A protein surface that mixes carboxylates with small hydrophobic patches poses a double problem: a binder must cover the nonpolar groups without stripping water from charges that it cannot pair. The site considered here is such a surface, a largely helical face of a resolvase/invertase-type recombinase catalytic domain-containing protein from Corynebacterium. The binder is an antibody Fv, with its heavy chain (HC) and light chain (LC) each numbered sequentially. All structures are modelled, so every effect on binding is a prediction rather than a measurement.

Target sequence: MHPVFVTRPVRSVEDLGAAIIVVAYGRAAAETRPVPRNLDALADLLRETQVRRVVVTDWRVPEASIGGLLDVFADTGVELTH

Starting design: VH: QVQLVESGGGVVQPGTSLRLSCAASGFIFSYFKMHWVRQAPGKGLEWVAIISYEGGYKYYADSVKGRFTISRDNSRNTLYLQMNSLRAEDTAVYYCAKRTYSLRGGQIVISMHWGQGTLVTVSS VL: DIQMTQSPSTLSASVGDRVTITCRASQSVSNDLAWYQQKPGKAPKLLIYKASNLASGVPLRFSGSGSGTEFTLTISSLQPDDFATYYCQQSRPHWTFGQGTKVEIK

A model of the two together, with the target as the first chain:
Amino acid sequence: MHPVFVTRPVRSVEDLGAAIIVVAYGRAAAETRPVPRNLDALADLLRETQVRRVVVTDWRVPEASIGGLLDVFADTGVELTH
Amino acid sequence: QVQLVESGGGVVQPGTSLRLSCAASGFIFSYFKMHWVRQAPGKGLEWVAIISYEGGYKYYADSVKGRFTISRDNSRNTLYLQMNSLRAEDTAVYYCAKRTYSLRGGQIVISMHWGQGTLVTVSS
Amino acid sequence: DIQMTQSPSTLSASVGDRVTITCRASQSVSNDLAWYQQKPGKAPKLLIYKASNLASGVPLRFSGSGSGTEFTLTISSLQPDDFATYYCQQSRPHWTFGQGTKVEIK
């Protein structure tokens, strides 16, 4: 199991997706990859990278937006800790 | 105050079509995958279909594949189930459902929210 | 699709009894297993998610265990409110329900 540790602030789907891309593909490759802009795209990223656990140390997601991120992680079976 | 309200059920003849709606309120609809689940009178639960957040992916139970179409309109906060070529075995209460989440002391607690259901009866 | 088989199909018990219901999956679902309670004329209520976590508002007498292909729901001391039908549900590709276990008063 390879946890992804995200230490940068996470406010959105885009922030979380960008961090996962850097960890999964490396910084250079991440500069050319599209950042997910919606929950379907984030779900596709989680499935593609086969990440099993994501740990976010600086969680700044607004309360109104939390439900969507939680649903994606539950749907893909990826563990989220924050 | 999450609400899911199904409508469109009724008594219909075999071979006909019917469209169910599920009106959603109290949450950001596009943030959730949505499900249809049905229950025939006196029988167990049967999952029917799922639709992704933007409708990019849809899956169906084998019992309804090719006859039913799930769809959503995120601008109207409404989930749909188009049911074609109805059969007697499609007689059931149809529920729409989604996962619900809360935070308690930093811990995520999962629950489910179901609508009240709408009855579809297929009989001659 | 993954088949979910519950046993027993019907269970007679008295208030205060310890009740155990089992669920077997046709292939591994890891811990992606939920338990629901349903009373006649009502929508199902989530009891347990991810095999062992209590959903919001569920009494502590309910517990879940297991992983992979074998799962158990336990009611430590049956109460009058617990006479209902119980379903297991896996969600690993998509939802699949067990056939149900009806818990009846003895």
């Amino acid at each position: 199991m390879h946890p992804v540790f995200v230490t940068r602030p996470v406010r959105s789907v885009e922030d979380l997706g960008a961090a996962i891309i850097v960890v999964a593909y490396g910084r250079a490759a991440a500069e050319t990859r599209p950042v997910p802009r919606n929950l379907d795209a984030l779900a596709d990223l989680l499935r593609e990278t086969q990440v099993r656990r994501v740990v976010v140390t600086d969680w700044r997601v607004p309360e109104a937006s939390i439900g969507g991120l939680l649903d994606v992680f539950a749907d893909t079976g990826v563990e989220l800790t924050h | 105050q999450v609400q899911l309200v199904e409508s469109g059920g009724g008594v219909v003849q075999p071979g006909t079509s019917l469209r169910l709606s599920c009106a959603a309120s109290g949450f950001i609809f596009s943030y959730f995958k949505m499900h249809w689940v049905r229950q025939a009178p006196g029988k167990g639960l049967e999952w029917v279909a799922i639709i992704s957040y933007e409708g990019g992916y849809k899956y169906y139970a084998d019992s309804v594949k090719g006859r039913f179409t799930i769809s959503r309109d995120n601008s109207r906060n409404t989930l749909y189930l188009q049911m074609n070529s109805l059969r007697a075995e499609d007689t059931a209460v149809y529920y729409c459902a989604k996962r619900t989440y809360s935070l308690r002391g930093g811990q995520i607690v999962i629950s489910m929210h179901w609508g009240q259901g709408t009855l579809v009866t297929v009989s001659s | 699709d993954i088949q979910m088989t519950q046993s027993p199909s019907t269970l007679s018990a008295s208030v205060g009894d310890r009740v155990t219901i089992t669920c077997r999956a046709s292939q591994s679902v890891s811990n992606d297993l939920a338990w629901y309670q349903q009373k006649p004329g009502k929508a199902p209520k989530l009891l347990i998610y991810k095999a062992s976590n209590l959903a919001s508002g569920v009494p502590l007498r309910f517990s879940g265990s297991g992983s992979g292909t074998e799962f158990t729901l336990t009611i430590s001391s049956l109460q009058p409110d617990d006479f209902a039908t119980y379903y297991c549900q896996q969600s690993r590709p998509h939802w699949t329900f067990g056939q149900g276990t009806k818990v009846e008063i003895k």

Initially, HC I28, Y31 and F32 lie against target L39 and the stretch from A64 to D71. HC S52, Y53 and E54 gather around target D40, while HC K33 and R99 form salt bridges with target D75 and D71, respectively. HC Y101 and I108 cover target L70.

Round 1 makes the swap HC Y53→F, and predicted affinity is essentially unchanged. The ring still rests on target L39, D40, D71 and V72, but the hydroxyl's hydrogen bonds to D71 and V72 disappear. New contacts, including a salt bridge from HC K33 to target D71, may compensate. The starting design is retained.

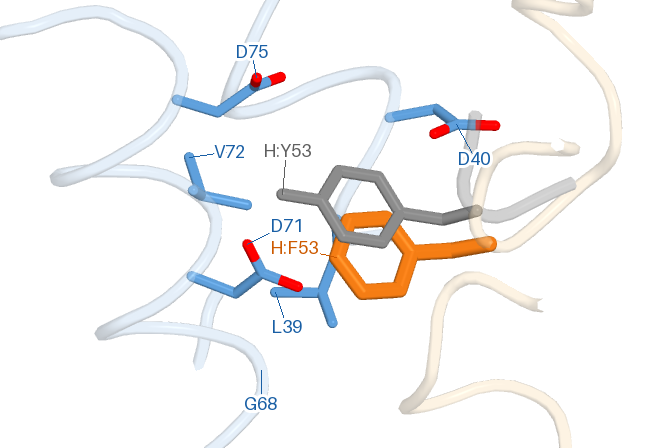
HC Y53→F among target L39, D40, D71 and V72, with the old side chain gray, the new one orange and target residues blue. Throughout, dashed lines are the polar contacts of just the one model drawn; the text goes by what most predictions agree on, which may be fewer bonds.

With HC Y31→F in round 2, the modelled interface holds steady. Either ring lies against target L39, S65 and G68, suggesting that the hydroxyl adds little. The swap is not kept.

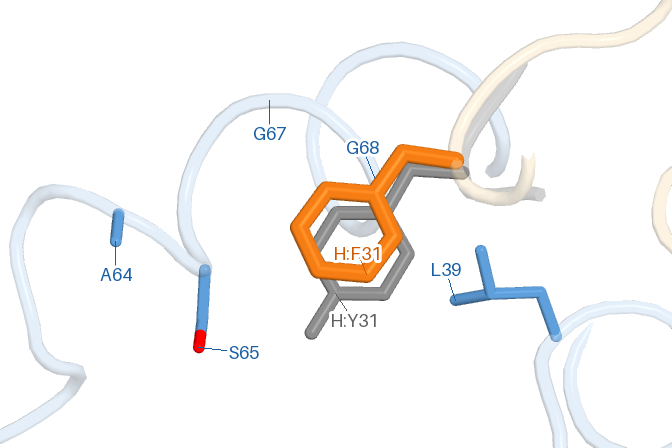
HC Y31→F beside target L39, S65 and G68.

Round 3 combines HC K33→F and L103→V, and predicted affinity is far lower. No reliable pose emerges. Phenylalanine cannot replace the lysine's salt bridge to target D75, whereas HC L103 has no stable contact to lose. The missing charge is thus the likelier cause, though the swaps are not separated.

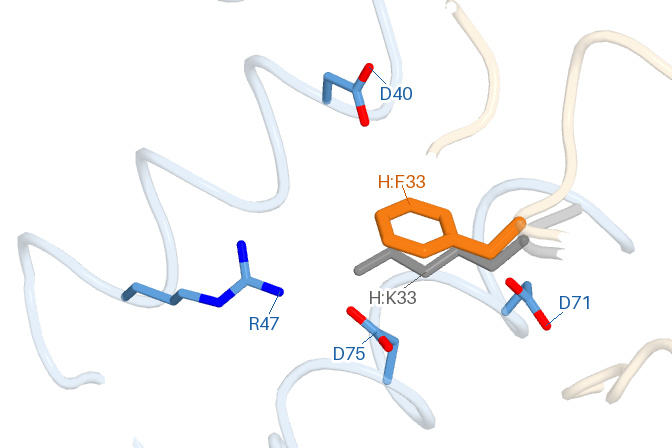
HC K33→F, superimposed on the earlier pose, near target R47, D71 and D75.

In round 4, HC Y53→L and Y101→V make the modelled interface deteriorate sharply, leaving the binder's placement uncertain. Both tyrosines offer broad rings and hydrogen bonds to target D71; smaller aliphatic side chains supply neither, which may explain the loss.

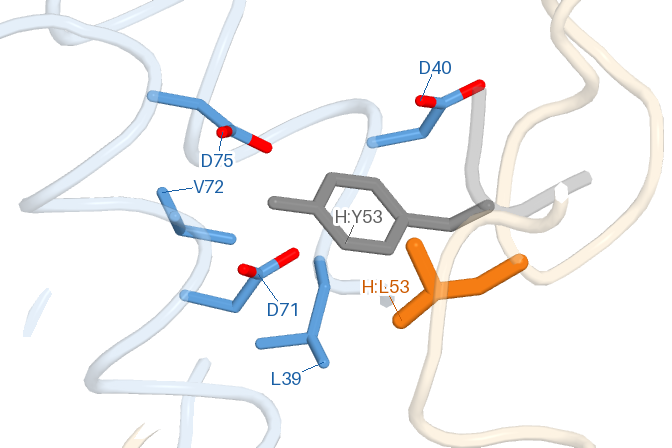
HC Y53→L with target L39, D40, D71 and V72.

Round 5 pairs HC Y53→F with E54→A, and predicted affinity is higher. The alanine touches target N38 and D40, the backbone at HC G55 and G56 gains hydrogen bonds to target D40, and HC K33 bridges to target D71. Since HC Y53→F alone is neutral, the alanine appears decisive, plausibly because it removes a carboxylate pressed against target D40. This variant becomes the best design so far.

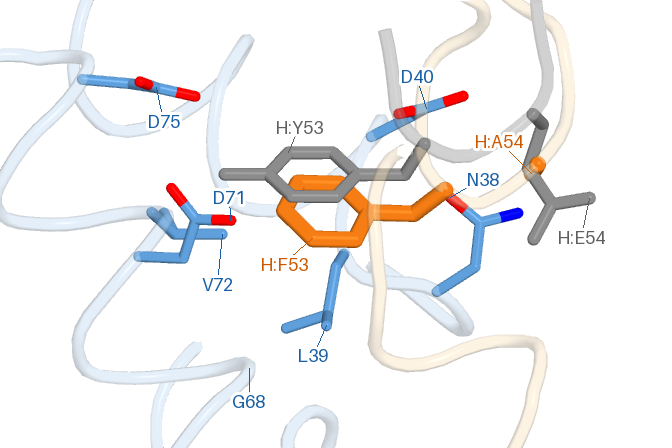
HC Y53→F and E54→A near target N38, L39, D40 and D71.

After HC F53→K and Y57→W in round 6, predicted affinity is much lower, and the complex cannot be modelled with confidence. Lysine puts a charge where a ring covers target L39 and V72, while tryptophan removes a tyrosine that hydrogen-bonds to target D44. Either could be responsible, and both are discarded.

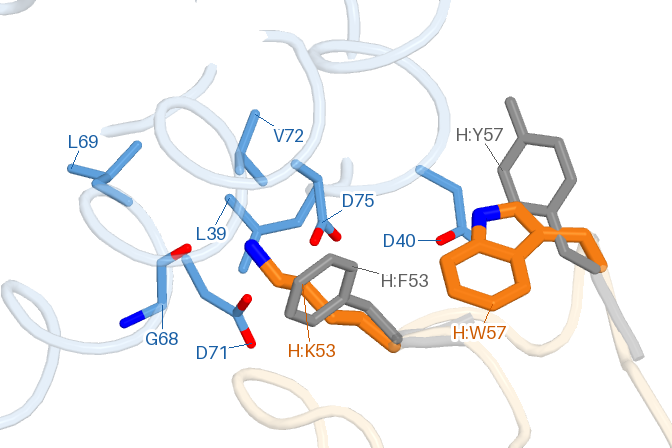
HC F53→K and Y57→W, superimposed on the earlier pose, with target L39, D40, D71 and V72.

Round 7 introduces HC I28→H and Y31→H, and the modelled interface deteriorates. HC H28 still meets target A64, but HC H31 keeps only target L39 and S65, losing G68, and HC A54 leaves target N38. The more polar histidines may cover this patch less well, although their separate effects are unresolved.

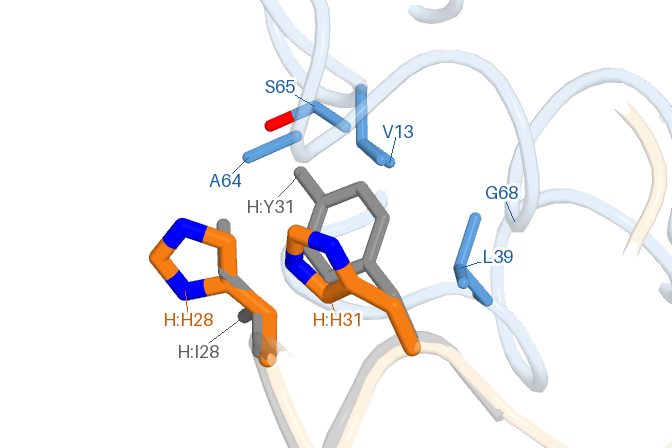
HC I28→H and Y31→H near target L39, A64, S65 and G68.

The swap in round 8 is HC S52→T, and the modelled interface improves. Both residues hydrogen-bond to target D40, so the contacts do not explain the gain; the branched threonine might steady the loop. It is carried forward.

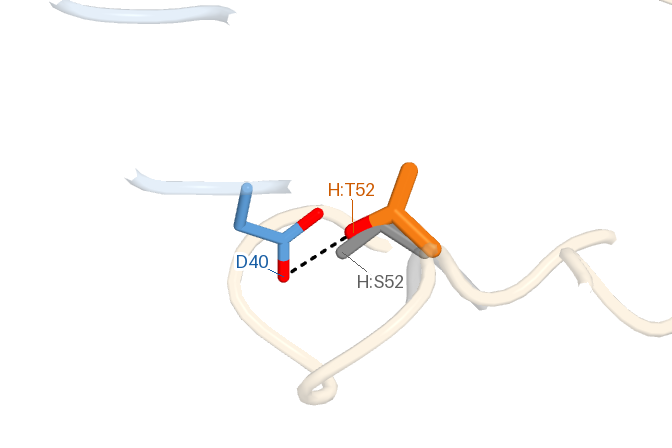
HC S52→T beside target D40.

Round 9 tests HC Y31→D with A54→N, giving lower predicted affinity. Aspartate retains target L39 but gives up S65 and G68, and asparagine keeps the backbone hydrogen bond to target D40 without nestling against it. Reduced coverage and added negative charge near an acidic surface are both plausible costs.

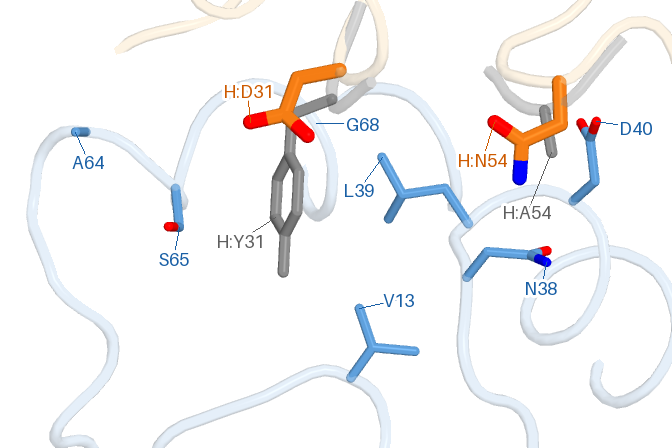
HC Y31→D and A54→N with target N38, L39, D40, S65 and G68.

With HC G55→N in round 10, predicted affinity is far lower. The backbone hydrogen bond to target D40 gives way to a glancing contact, and HC A54 no longer presses against that aspartate, although HC Y57 now does. Glycine probably permits a turn geometry that asparagine disturbs.

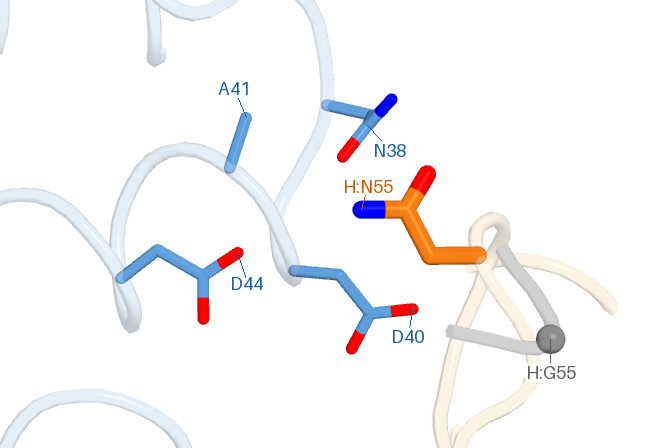
HC G55→N near target N38, D40, A41 and D44.

Round 11 makes the swap HC K33→R, and the modelled interface deteriorates. Arginine preserves the salt bridges to target D71 and D75 and adds packing against D75, while HC A54 loses target N38. These contacts explain little, but the bulkier guanidinium may fit less well. Lysine stays.

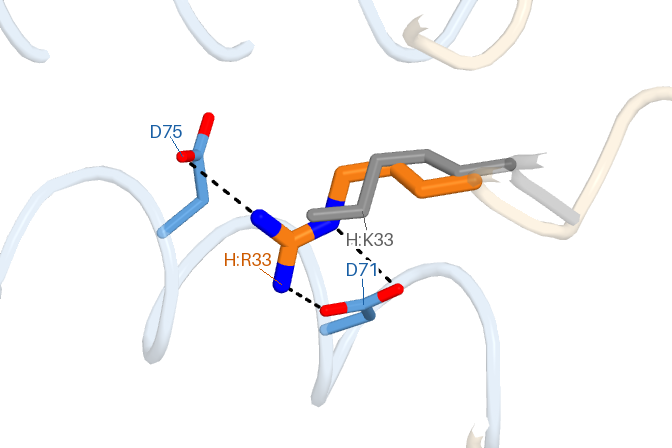
HC K33→R with target D71 and D75.

HC A54→T and Y101→I follow in round 12, and predicted affinity is lower. Threonine trades packing against target D40 for another hydrogen bond to it. Isoleucine keeps target L70 and D71 and gains a backbone hydrogen bond to G67, but lacks the tyrosine's packing against G67 and A74. HC R99 gains a salt bridge to target D71, yet HC I28, Y31 and F53 all shed contacts, suggesting a poorer overall fit.

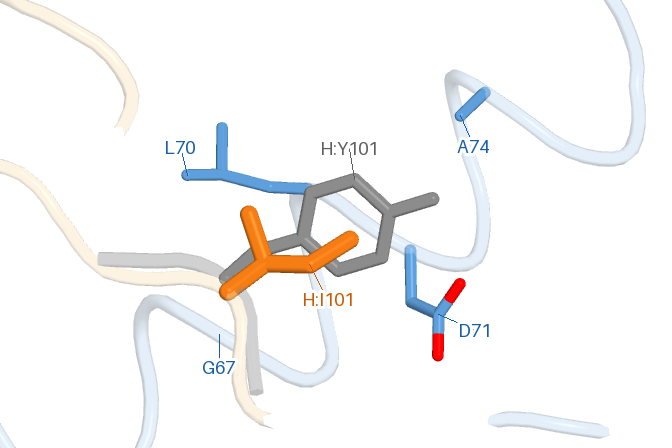
HC Y101→I beside target G67, L70, D71 and A74.

In round 13, HC F53→M lowers predicted affinity. Methionine reaches target L39 and D71 but no longer lies against D40 or V72, so a flexible chain seems to fill this space less well than a flat ring.

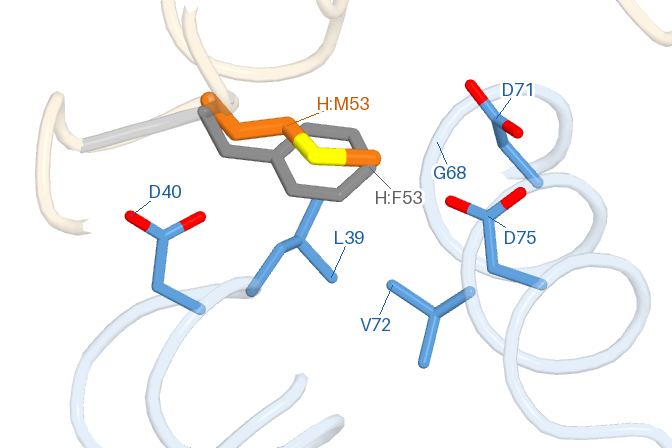
HC F53→M among target L39, D40, D71 and V72.

Round 14 brings HC G56→R and I108→V, and the modelled interface improves. Arginine preserves the backbone hydrogen bond to target D40, lies along D40 and A41, and forms a salt bridge with D44. Valine merely grazes target L70, where isoleucine has no lasting contact. The new charge pair is the likelier source of the gain, and both swaps enter the best design so far.

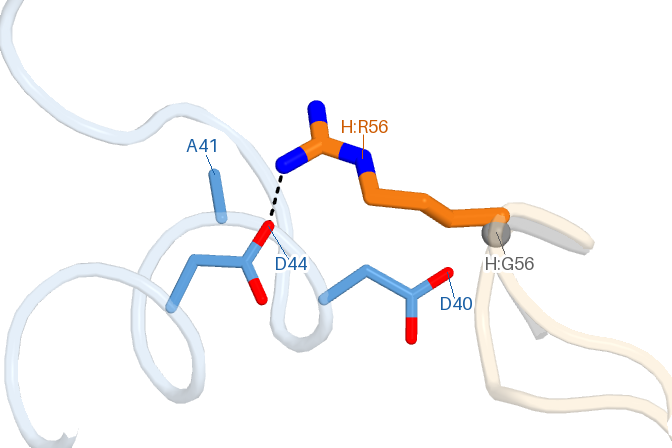
HC G56→R with target D40, A41 and D44.

When round 15 combines HC M112→H with LC D32→N, predicted affinity is lower. Neither position consistently touches the target before or after, so the contacts offer no explanation.

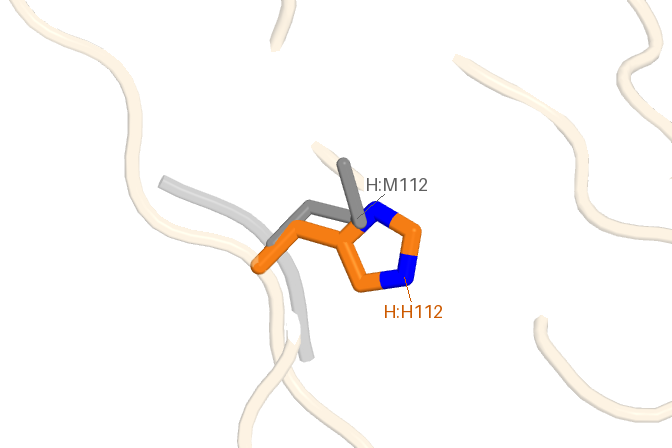
HC M112→H, with no target residue near enough to draw.

Round 16 joins HC Y31→H to S102→G, leaving predicted affinity about level. Histidine again loses target G68, and HC residue 102 only brushes target L70 either way. This hints that HC I28→H contributes to the loss in round 7, although the backgrounds differ. Neither swap is adopted.

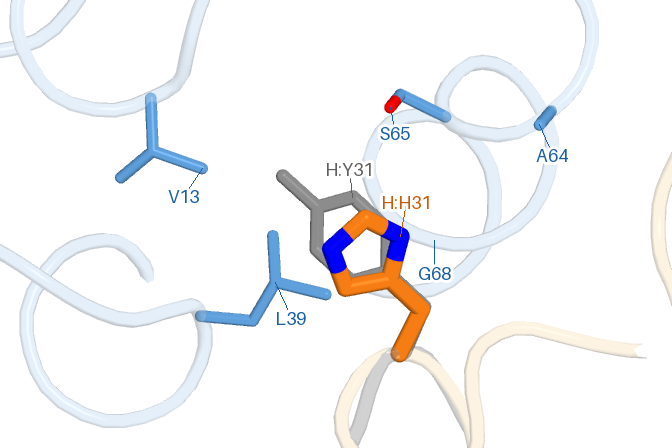
HC Y31→H near target L39, S65 and G68.

With HC S102→G and V108→I in round 17, the modelled interface is comparable, and the best design so far stands. Both positions are at most marginal neighbours of target L70. That isoleucine returns without evident cost supports arginine as the useful swap of round 14.

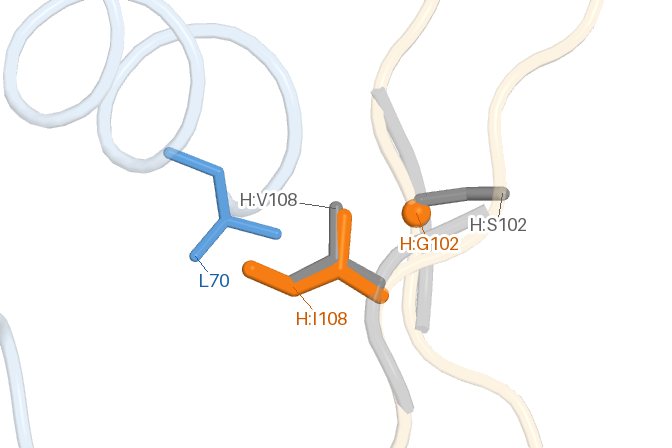
HC S102→G and V108→I beside target L70.

Round 18 applies HC Y31→R and K33→L, and predicted affinity is far lower. Arginine keeps target L39 but exchanges S65 and G68 for a hydrogen bond to the A64 backbone. Leucine touches target D71 and D75 without pairing their charges, and the binder shifts, bringing HC Y57 and Y59 to target R47. As in round 3, losing the lysine is a likely cause, though not an isolated one.

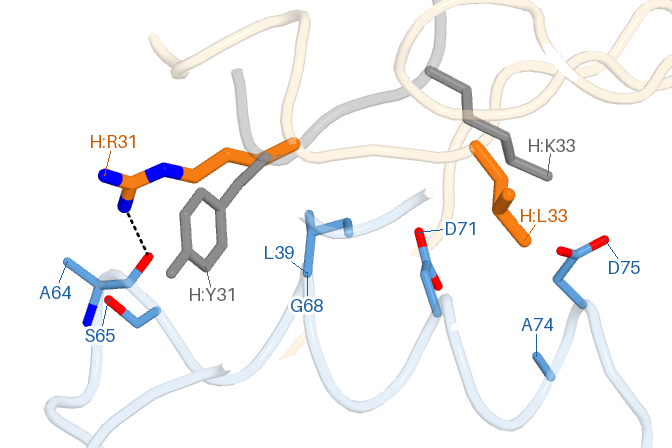
HC Y31→R and K33→L with target L39, A64, D71 and D75.

The best design overall comes from round 14 and carries HC S52→T, Y53→F, E54→A, G56→R and I108→V. Its interface is confidently modelled, and its predicted affinity is far higher than that of the starting design.

Final design: VH: QVQLVESGGGVVQPGTSLRLSCAASGFIFSYFKMHWVRQAPGKGLEWVAIITFAGRYKYYADSVKGRFTISRDNSRNTLYLQMNSLRAEDTAVYYCAKRTYSLRGGQVVISMHWGQGTLVTVSS VL: DIQMTQSPSTLSASVGDRVTITCRASQSVSNDLAWYQQKPGKAPKLLIYKASNLASGVPLRFSGSGSGTEFTLTISSLQPDDFATYYCQQSRPHWTFGQGTKVEIK

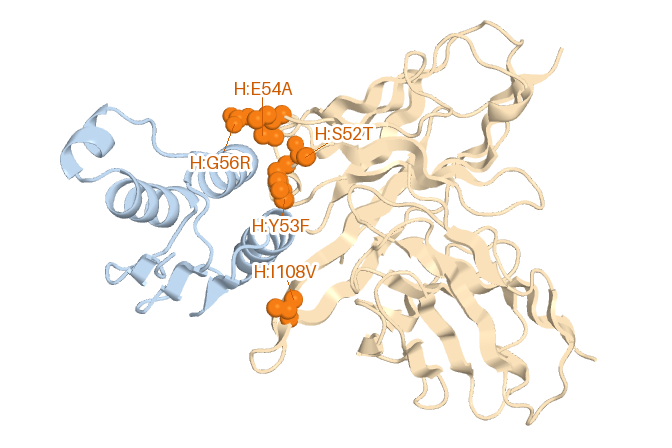
The final complex, with the target pale blue, the binder pale orange and side chains that differ from the start as orange spheres.

The predictions favor a binder that meets this target's acidic groups with well-placed positive charge: lysine at HC 33 for target D71 and D75, where even arginine does less well, and arginine at HC 56 for target D44, alongside HC Y57. Target D40 is best served by hydrogen bonds from threonine at HC 52 and from the backbone of HC 53 to 56, with a small alanine at HC 54 and glycine at HC 55.

For the nonpolar patches, the models favor rings: phenylalanine at HC 53 against target L39 and V72, an aromatic residue at HC 31 against target L39 and S65, and, on the evidence of paired swaps only, tyrosine at HC 101 over target L70 and A74. They argue against acidic residues at HC 31 or 54, a hydrophobic replacement for HC K33, asparagine at HC 55, and exchanging these rings for nonaromatic side chains.